Scientist: The target is an HTH marR-type domain-containing protein from Clostridium.

Target sequence: MDKQIYDEMIENLYWAFPLLKTKLVKPFDKEEKEKENDLTGTHMTILFMVKEKGSICISEIGKHLGICKANLTPLVQKLIDKSYIERFVDDKDRRYTFIKLTSVGEDFLDNKRYKVQEFLKQKVSDLSEADLMTLSASVAGLREILMKIK

Starting minibinder: SESERIMNEAQLYLYLQLFRAFERVVRLRRSGADRREYRRALRRYRRQLRRIARVARFFRRRMRERQ

Modelled complex:
Amino acid sequence: MDKQIYDEMIENLYWAFPLLKTKLVKPFDKEEKEKENDLTGTHMTILFMVKEKGSICISEIGKHLGICKANLTPLVQKLIDKSYIERFVDDKDRRYTFIKLTSVGEDFLDNKRYKVQEFLKQKVSDLSEADLMTLSASVAGLREILMKIK
Amino acid sequence: SESERIMNEAQLYLYLQLFRAFERVVRLRRSGADRREYRRALRRYRRQLRRIARVARFFRRRMRERQ
């Protein structure tokens, strides 16, 4: 196998991570900190777990997040206070409290997805059409090959 | 798939939280902060790593159950 191809690939990977950090991760983090909501990443994770399952028992959330009920309760209460989730008791098992997304919570998550997409569009907006086509092909190729790595 | 997108979105916010936790550890080391505050920040960083792993297992299990 050609040693030059390996060396070029390794050098490009070595440079790619710092560039991704400075060009995408740090600016995105700065933009998220400037927003007026007071939700943590833990709150967001709860919302996405509920979205994935449809409804979920509060104790199951605690298990997967690795937090006890006492620390979980204020997190869940804040999401309820913002109207993103609501509690209910399952008729089949009244011992457990479940939560599900409200329409306000669904809209909030949809808006977050939209804003991530808009952030990425803004970051590449000054690229020429040719550069954008090159970037698109490069990202697709990277994704395809990375899926093959064990 | 929609489940993979939801997982990736959850992981985005977990990794941002990890990034912030790591930056706090570095900042406290450089500033010569109180040893207890530094150790607390380090524990929070390590806890976040464990949480990322737990949440990844939740989503991967859900994707298998849907197949």
């Amino acid at each position: 196998m050609d040693k030059q191809i390996y060396d070029e690939m390794i050098e490009n990977l070595y440079w790619a991570f710092p560039l991704l950090k400075t060009k995408l991760v740090k600016p995105f983090d700065k933009e998220e900190k400037e927003k007026e909501n007071d939700l943590t990443g833990t709150h967001m994770t709860i919302l996405f777990m509920v979205k994935e399952k449809g409804s979920i028992c509060i104790s199951e959330i605690g298990k997967h997040l690795g937090i006890c009920k006492a620390n979980l309760t204020p997190l869940v209460q804040k999401l309820i206070d913002k109207s993103y989730i609501e509690r209910f008791v399952d008729d089949k098992d009244r011992r457990y409290t479940f939560i599900k997304l409200t329409s306000v919570g669904e809209d909030f998550l949809d808006n977050k997805r939209y804003k991530v997409q808009e952030f990425l569009k803004q970051k590449v907006s000054d690229l020429s059409e040719a550069d954008l086509m090159t970037l698109s092909a490069s990202v697709a190729g990277l994704r395809e090959i990375l899926m093959k790595i064990k | 798939s929609e489940s993979e997108r939801i997982m990736n979105e959850a992981q985005l916010y977990l990794y941002l939280q990890l990034f912030r936790a790591f930056e706090r550890v570095v900042r406290l080391r450089r500033s010569g902060a109180d040893r207890r505050e530094y150790r607390r920040a380090l524990r929070r960083y390590r806890r976040q790593l464990r949480r990322i792993a737990r949440v990844a297992r939740f989503f991967r299990r859900r994707m298998r159950e849907r197949q």

Colleague: Every structure and binding effect we discuss is a computational prediction, not a measurement.

Scientist: The first step is L14R. Leu14, in the binder's first helix, rests against the target's Thr45. How is binding affected?

Colleague: Negatively, in the prediction, so the starting design remains our baseline, the best so far. Arg14 still meets Thr45, but binder Arg51 no longer lies against target Leu65. A long, charged side chain probably suits this spot less well than leucine.

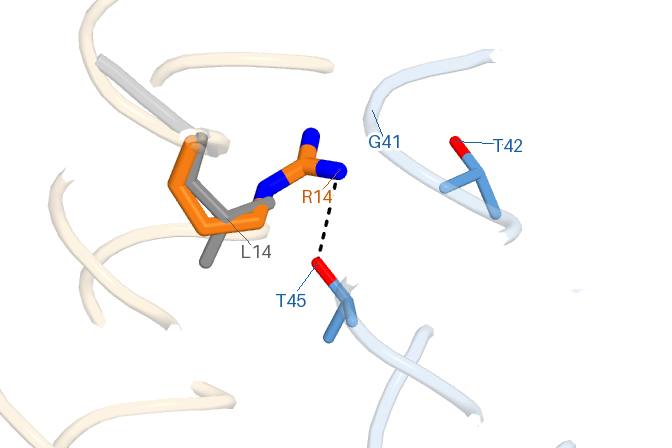
L14R beside target Gly41, Thr42 and Thr45, with the old side chain gray, the new one orange and target residues blue. Throughout, dashed lines are the polar contacts of just the one model drawn; some don't hold up in repeat predictions, and the text doesn't count them.

Scientist: Arg20, in the same helix, forms a salt bridge with target Asp29 but also touches the like-charged Lys33. Is R20Q likely to harm binding?

Colleague: No, it is predicted to be neutral, and the baseline stays. Gln20 hydrogen-bonds to Asp29 and still touches Lys33. Losing the attraction may be offset by losing the repulsion.

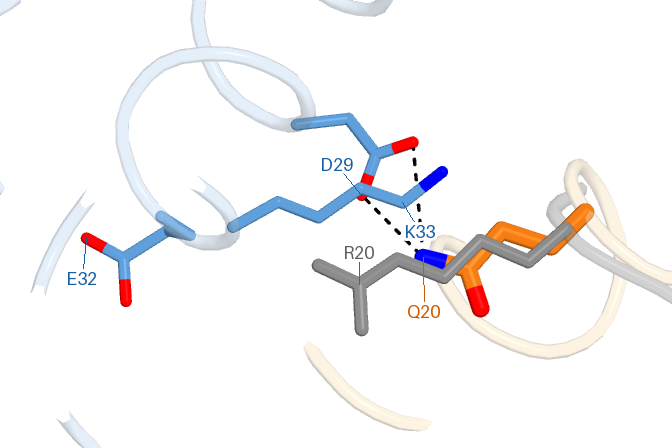
R20Q with target Asp29, Glu32 and Lys33.

Scientist: Phe58, in the binder's second helix, sits among target Met49, Glu52, Ile56 and His64. Does F58V tend to improve or spoil binding?

Colleague: It is predicted to spoil it badly, so Phe58 stays. The variant has no reliable bound arrangement from which to read contacts. Valine is presumably too short to fill the space the ring occupies.

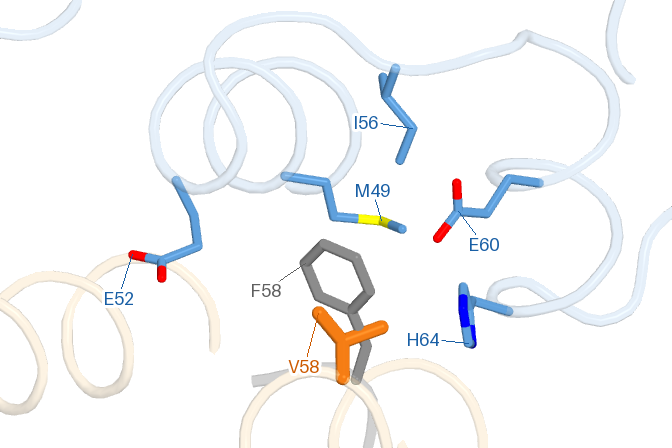
F58V laid onto the baseline's pose, with target Met49, Glu52, Ile56, Glu60 and His64.

Scientist: Glu2, at the start of the binder's first helix, forms a salt bridge with target Arg113. True or false: E2M would outperform the baseline.

Colleague: False, it is expected to underperform and is dropped. Met2 finds no lasting contact with the target, so the lost charge pairing is the likely cost.

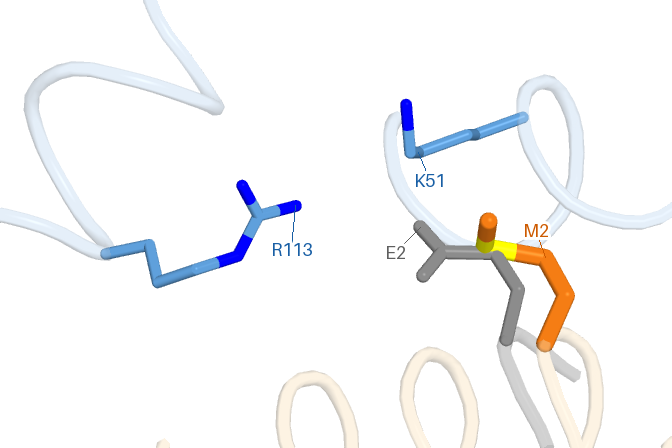
E2M with target Lys51 and Arg113.

Scientist: One turn along, binder Ile6 nestles against target Phe48, Lys51 and Glu52. Should I6L go into affinity maturation?

Colleague: It's optional, since predicted binding seems unaffected, and the baseline keeps Ile6. Leucine reaches the same residues, probably because it matches isoleucine in size and hydrophobicity.

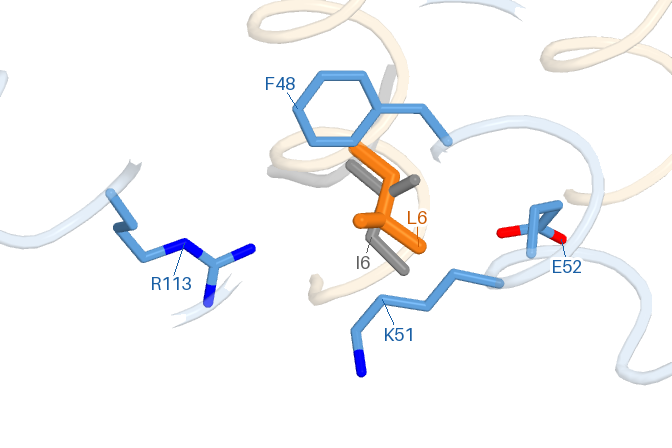
I6L with target Phe48, Lys51, Glu52 and Arg113.

Scientist: Phe19, in the binder's first helix, touches target Lys21, Lys26 and Asp29. Claim: F19Q and the baseline bind about equally. True or false?

Colleague: True, as modelled, so nothing changes. Gln19 only grazes Lys21, while binder Tyr15 meets target Val25 and binder Gln17 hydrogen-bonds to the backbone of target Gly41. Either these contacts compensate, or the ring adds little on such a charged surface.

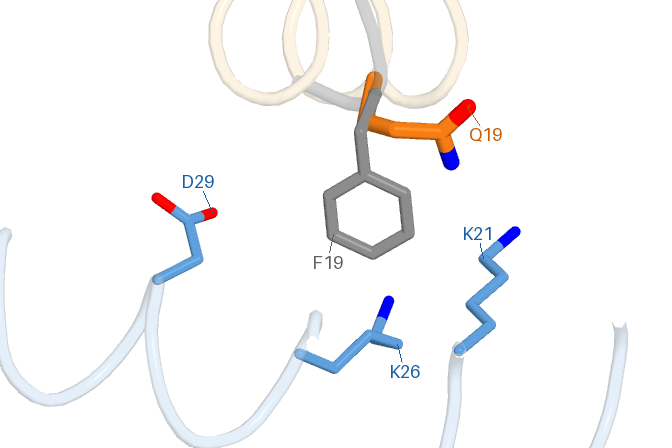
F19Q with target Lys21, Lys26 and Asp29.

Scientist: Back to binder Ile6, against target Phe48, Lys51 and Glu52. How does I6A affect binding?

Colleague: Negatively, by the prediction, so it is set aside. Ala6 just brushes Phe48 and Glu52. Since leucine is tolerated, this position seems to need more hydrophobic bulk than a methyl group offers.

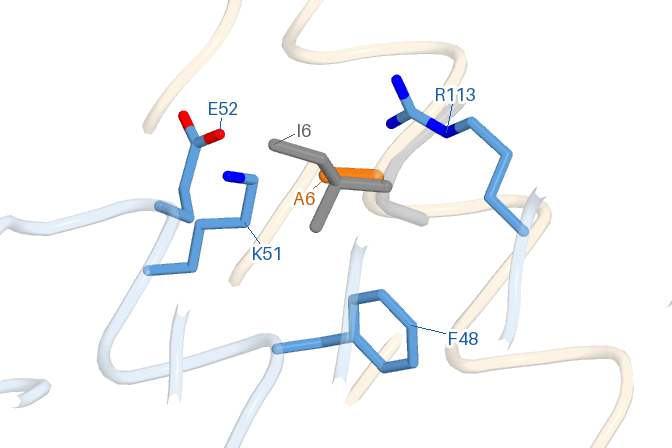
I6A with target Phe48, Lys51, Glu52 and Arg113.

Scientist: Ser3, early in the binder's first helix, hydrogen-bonds to target Glu52. Is S3R likely to be harmful?

Colleague: Yes, it is predicted to harm binding, and Ser3 stays. Arg3 lies against Glu52 and forms a salt bridge with it, so the contacts don't explain the loss. Binder Arg62 and Arg66 already pair with that glutamate, and more positive charge might crowd them.

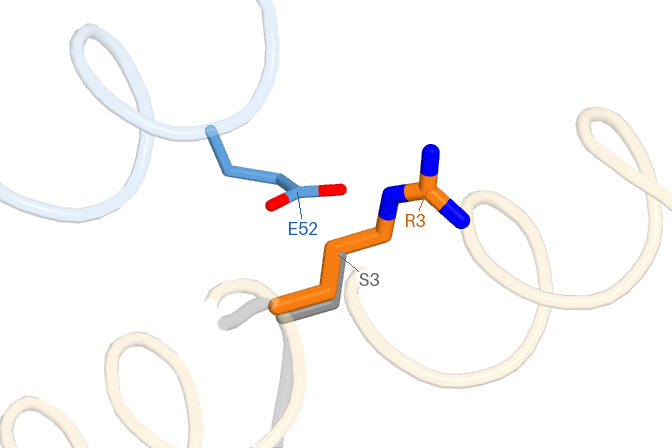
S3R with target Glu52.

Scientist: Leu16, midway along the binder's first helix, contacts target Phe28 and Asp29. Tell me whether L16F tends to improve or spoil binding.

Colleague: It tends to spoil predicted binding, so Leu16 remains. Phe16 keeps Phe28 and reaches target Val25 but leaves Asp29, and binder Phe19 and Arg20 also stop packing against that aspartate. The larger ring may disturb the local fit.

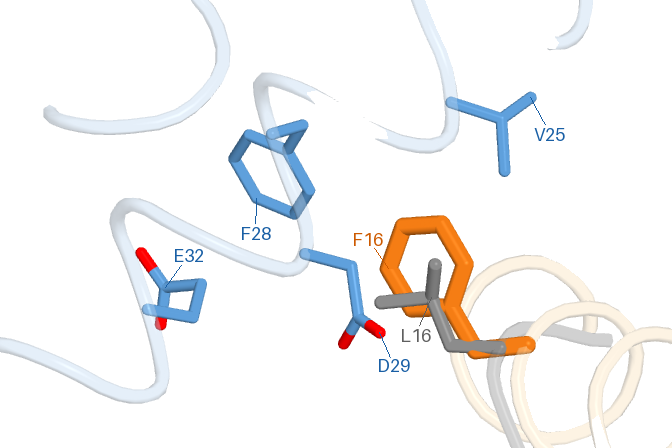
L16F with target Val25, Phe28, Asp29 and Glu32.

Scientist: Take binder Phe58 again, among target Met49, Glu52, Ile56 and His64. True or false: F58W would outperform the baseline.

Colleague: True, it is predicted to bind better, and it becomes the baseline. Trp58 keeps those neighbours, reaches target Lys53 and hydrogen-bonds to target Glu60. Elsewhere, binder Leu16 picks up target Glu32. Tryptophan's broader ring and its NH donor probably suit this hydrophobic patch with a charged rim, which fits the poor result for valine.

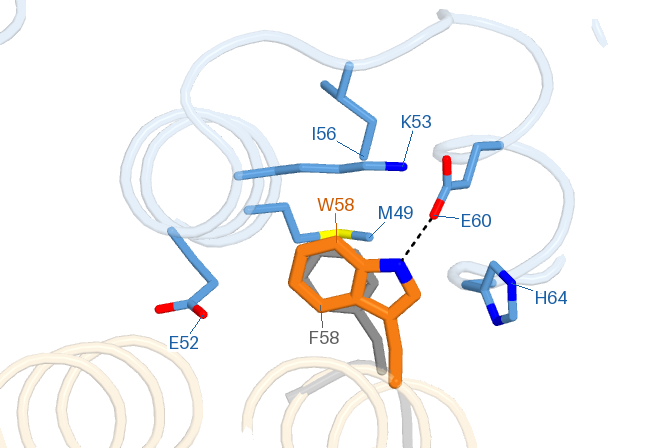
F58W with target Met49, Glu52, Lys53, Ile56, Glu60 and His64.

Scientist: With Trp58 in place, binder Arg20 still pairs with target Asp29 next to Lys33. Should R20N go into affinity maturation?

Colleague: Optional; computed binding is about the same, and Arg20 stays. Asn20 hydrogen-bonds to both residues, and binder Glu23 gains a salt bridge to target Lys21. As with glutamine, a neutral polar group seems a fair trade between opposing charges.

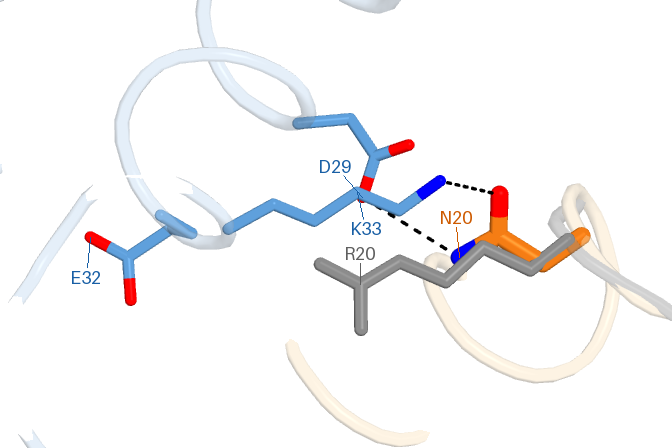
R20N with target Asp29, Glu32 and Lys33.

Scientist: L14F replaces the binder leucine resting on target Thr45. Claim: this variant and the baseline bind about equally. True or false?

Colleague: False; it is predicted to bind worse and isn't kept. Phe14 makes only glancing contact with target Thr42 and Thr45, and binder Arg51 loses its hydrogen bond to Thr42. Together with L14R, this suggests that larger side chains fit poorly here.

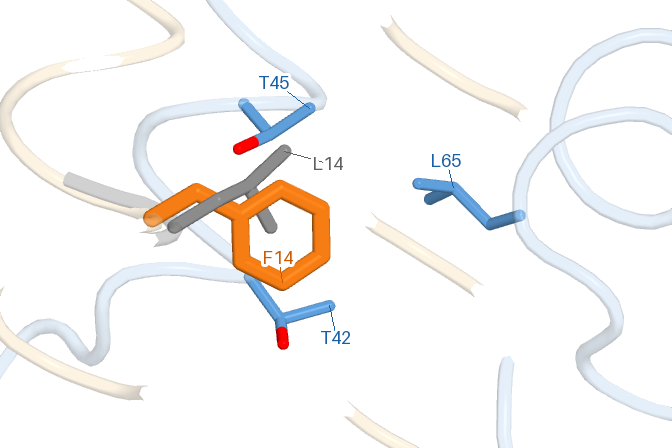
L14F with target Thr42, Thr45 and Leu65.

Scientist: Binder Leu16 now touches target Phe28, Asp29 and Glu32. How is binding affected by L16K?

Colleague: Negatively, as modelled, so the baseline holds. Lys16 forms salt bridges with Asp29 and Glu32 but gives up Phe28, and binder Phe19 and Arg20 lose some packing. Charge pairs at a surface must compete with water, and these apparently can't replace leucine's hydrophobic fit.

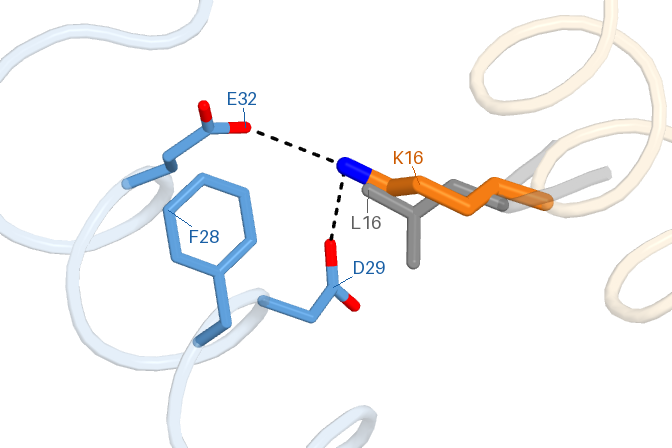
L16K with target Phe28, Asp29 and Glu32.

Scientist: Next door, binder Gln17 lies over target Gly41 and hydrogen-bonds to the backbone of Thr42. Is Q17N likely to be harmful?

Colleague: No, the prediction is neutral, and Gln17 stays. Asn17 still covers Gly41, hydrogen-bonding to its backbone and to Thr42. The shorter amide seems able to do much the same job.

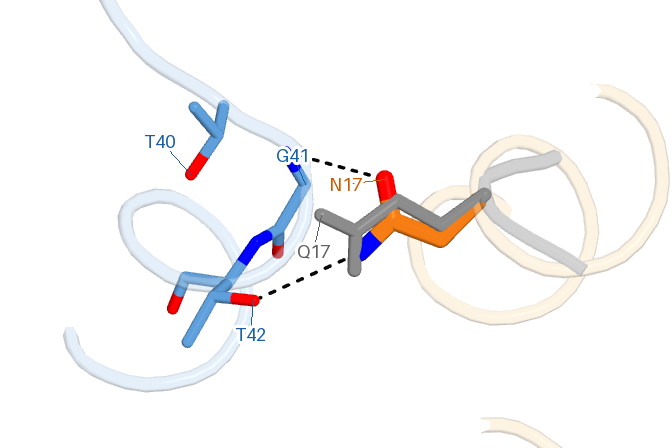
Q17N with target Thr40, Gly41 and Thr42.

Scientist: Phe59, in the binder's second helix, presses against target Phe48, Met49 and Glu52. Would F59E tend to improve binding or spoil it?

Colleague: It is expected to spoil it severely and is discarded. No dependable complex emerges, so the reason is an inference: glutamate would remove an aromatic ring from a hydrophobic patch and put a negative charge near Glu52.

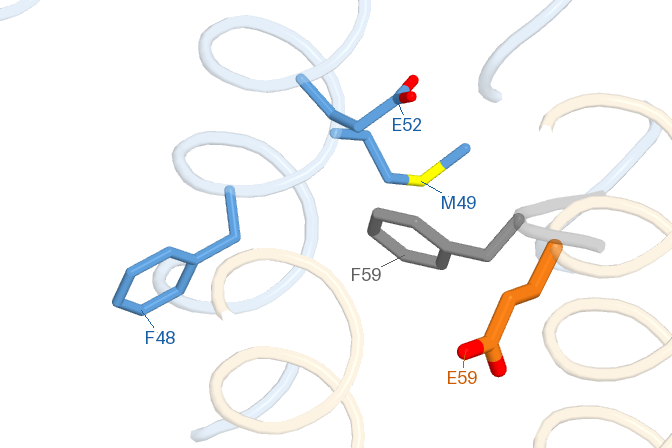
F59E laid onto the baseline's pose, with target Phe48, Met49 and Glu52.

Scientist: In the Trp58 baseline, binder Phe19 touches target Lys26 and Asp29. True or false: F19Q would outperform this baseline.

Colleague: False, the two are predicted to tie, and Phe19 remains. Gln19 again only skims target Lys21, and binder Tyr15 and Gln17 gain the same contacts as before. The ring looks dispensable in both backgrounds.

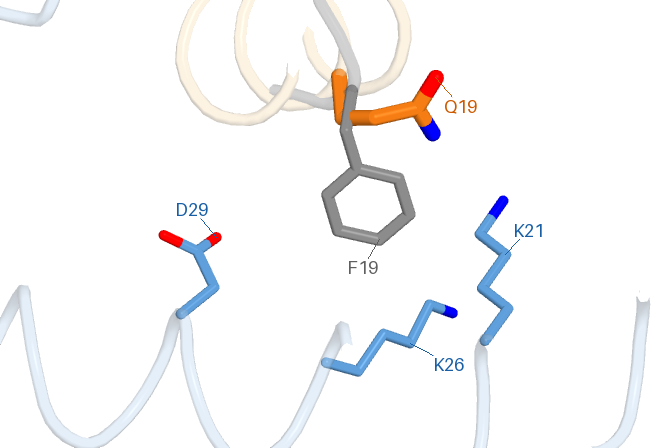
F19Q with target Lys21, Lys26 and Asp29.

Scientist: Glu9, in the binder's first helix, lies against target Phe48 and Arg113, forming a salt bridge with the latter. Should E9N go into affinity maturation?

Colleague: No; it seems to undermine predicted binding, so Glu9 stays. Asn9 touches both residues but lacks the salt bridge. Like E2M, this suggests that negative charge near Arg113 matters.

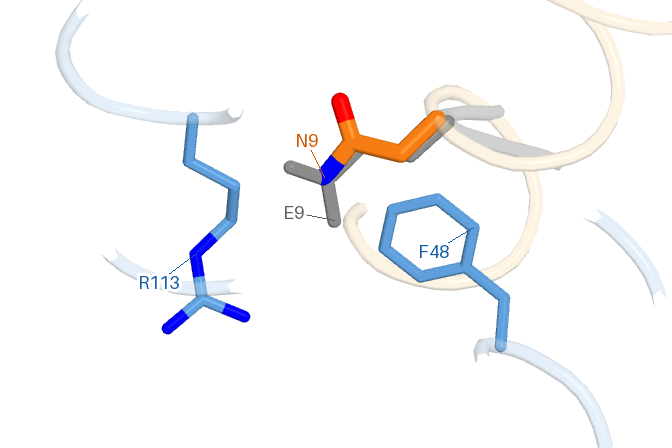
E9N with target Phe48 and Arg113.

Scientist: Arg51, in the binder's second helix, touches target Leu65 and Ile67 and hydrogen-bonds to target Thr42 and the Leu65 backbone. Claim: R51M and the baseline bind about equally. True or false?

Colleague: False; the variant is predicted to bind better and becomes the baseline. Met51 gives up those hydrogen bonds and Ile67, settling against Thr42 and Leu65. Binder Gln17 gains a hydrogen bond to the backbone of target Gly41, and binder Arg54 reaches target Gly66. A flexible, uncharged chain may fit here without the cost of pulling a charge out of water.

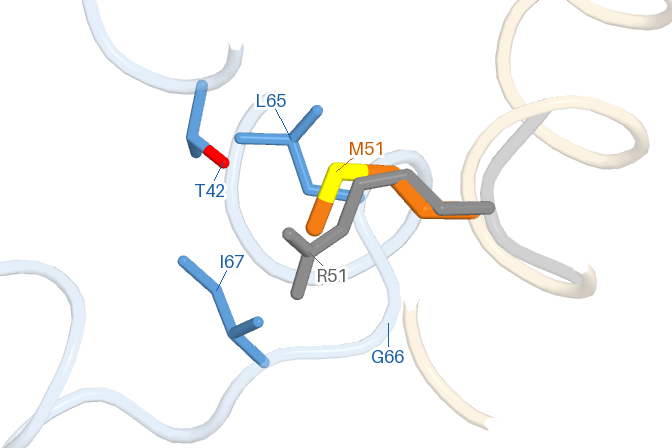
R51M with target Thr42, Leu65, Gly66 and Ile67.

Scientist: Binder Ser3 still hydrogen-bonds to target Glu52. How is binding affected by the S3T substitution?

Colleague: It isn't, really, in the prediction, so Ser3 stays. Thr3 keeps the hydrogen bond and adds packing against Glu52, while binder Arg61 forms a salt bridge with target Glu60. The shared hydroxyl is probably what counts, as the additions bring no clear gain.

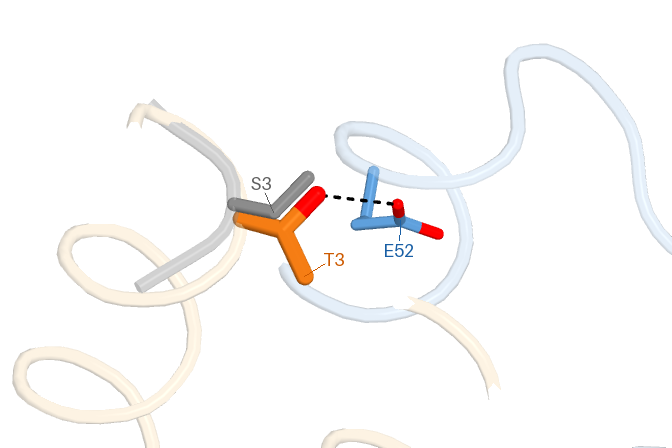
S3T with target Glu52.

Scientist: Which design is best overall?

Colleague: The one carrying F58W/R51M, which is predicted to bind better than the start and has a confidently modelled interface.

Final sequence: SESERIMNEAQLYLYLQLFRAFERVVRLRRSGADRREYRRALRRYRRQLRMIARVARWFRRRMRERQ

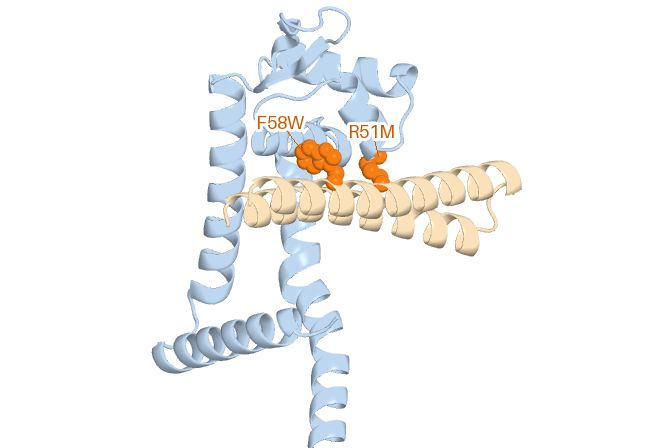
The whole final complex, with the target pale blue, the binder pale orange and the F58W/R51M side chains as orange spheres.

Scientist: So what does this target want from a binder?

Colleague: Above all, the predictions favor large aromatics at binder positions 58 and 59, covering the target surface around Phe48, Met49 and Ile56. Tryptophan is the best of those tried at 58, while valine there or glutamate at 59 brings the largest losses.

They also favor medium-sized hydrophobic side chains on the binder: isoleucine or leucine at 6 against target Phe48, leucine at 14 against Thr45, leucine at 16 against Phe28, and methionine at 51 against Thr42 and Leu65. Binder glutamates at 2 and 9 suit target Arg113, and a small hydroxyl side chain at 3 suits target Glu52. Binder positions 17, 19 and 20 are more forgiving, accepting the amides tried.

The predictions argue against shrinking position 6 to alanine, removing the charge at 2 or 9, putting arginine at 3, or placing aromatic or positively charged side chains at 14 or 16. As S3R and L16K show, a new salt bridge alone is no reason to expect tighter binding.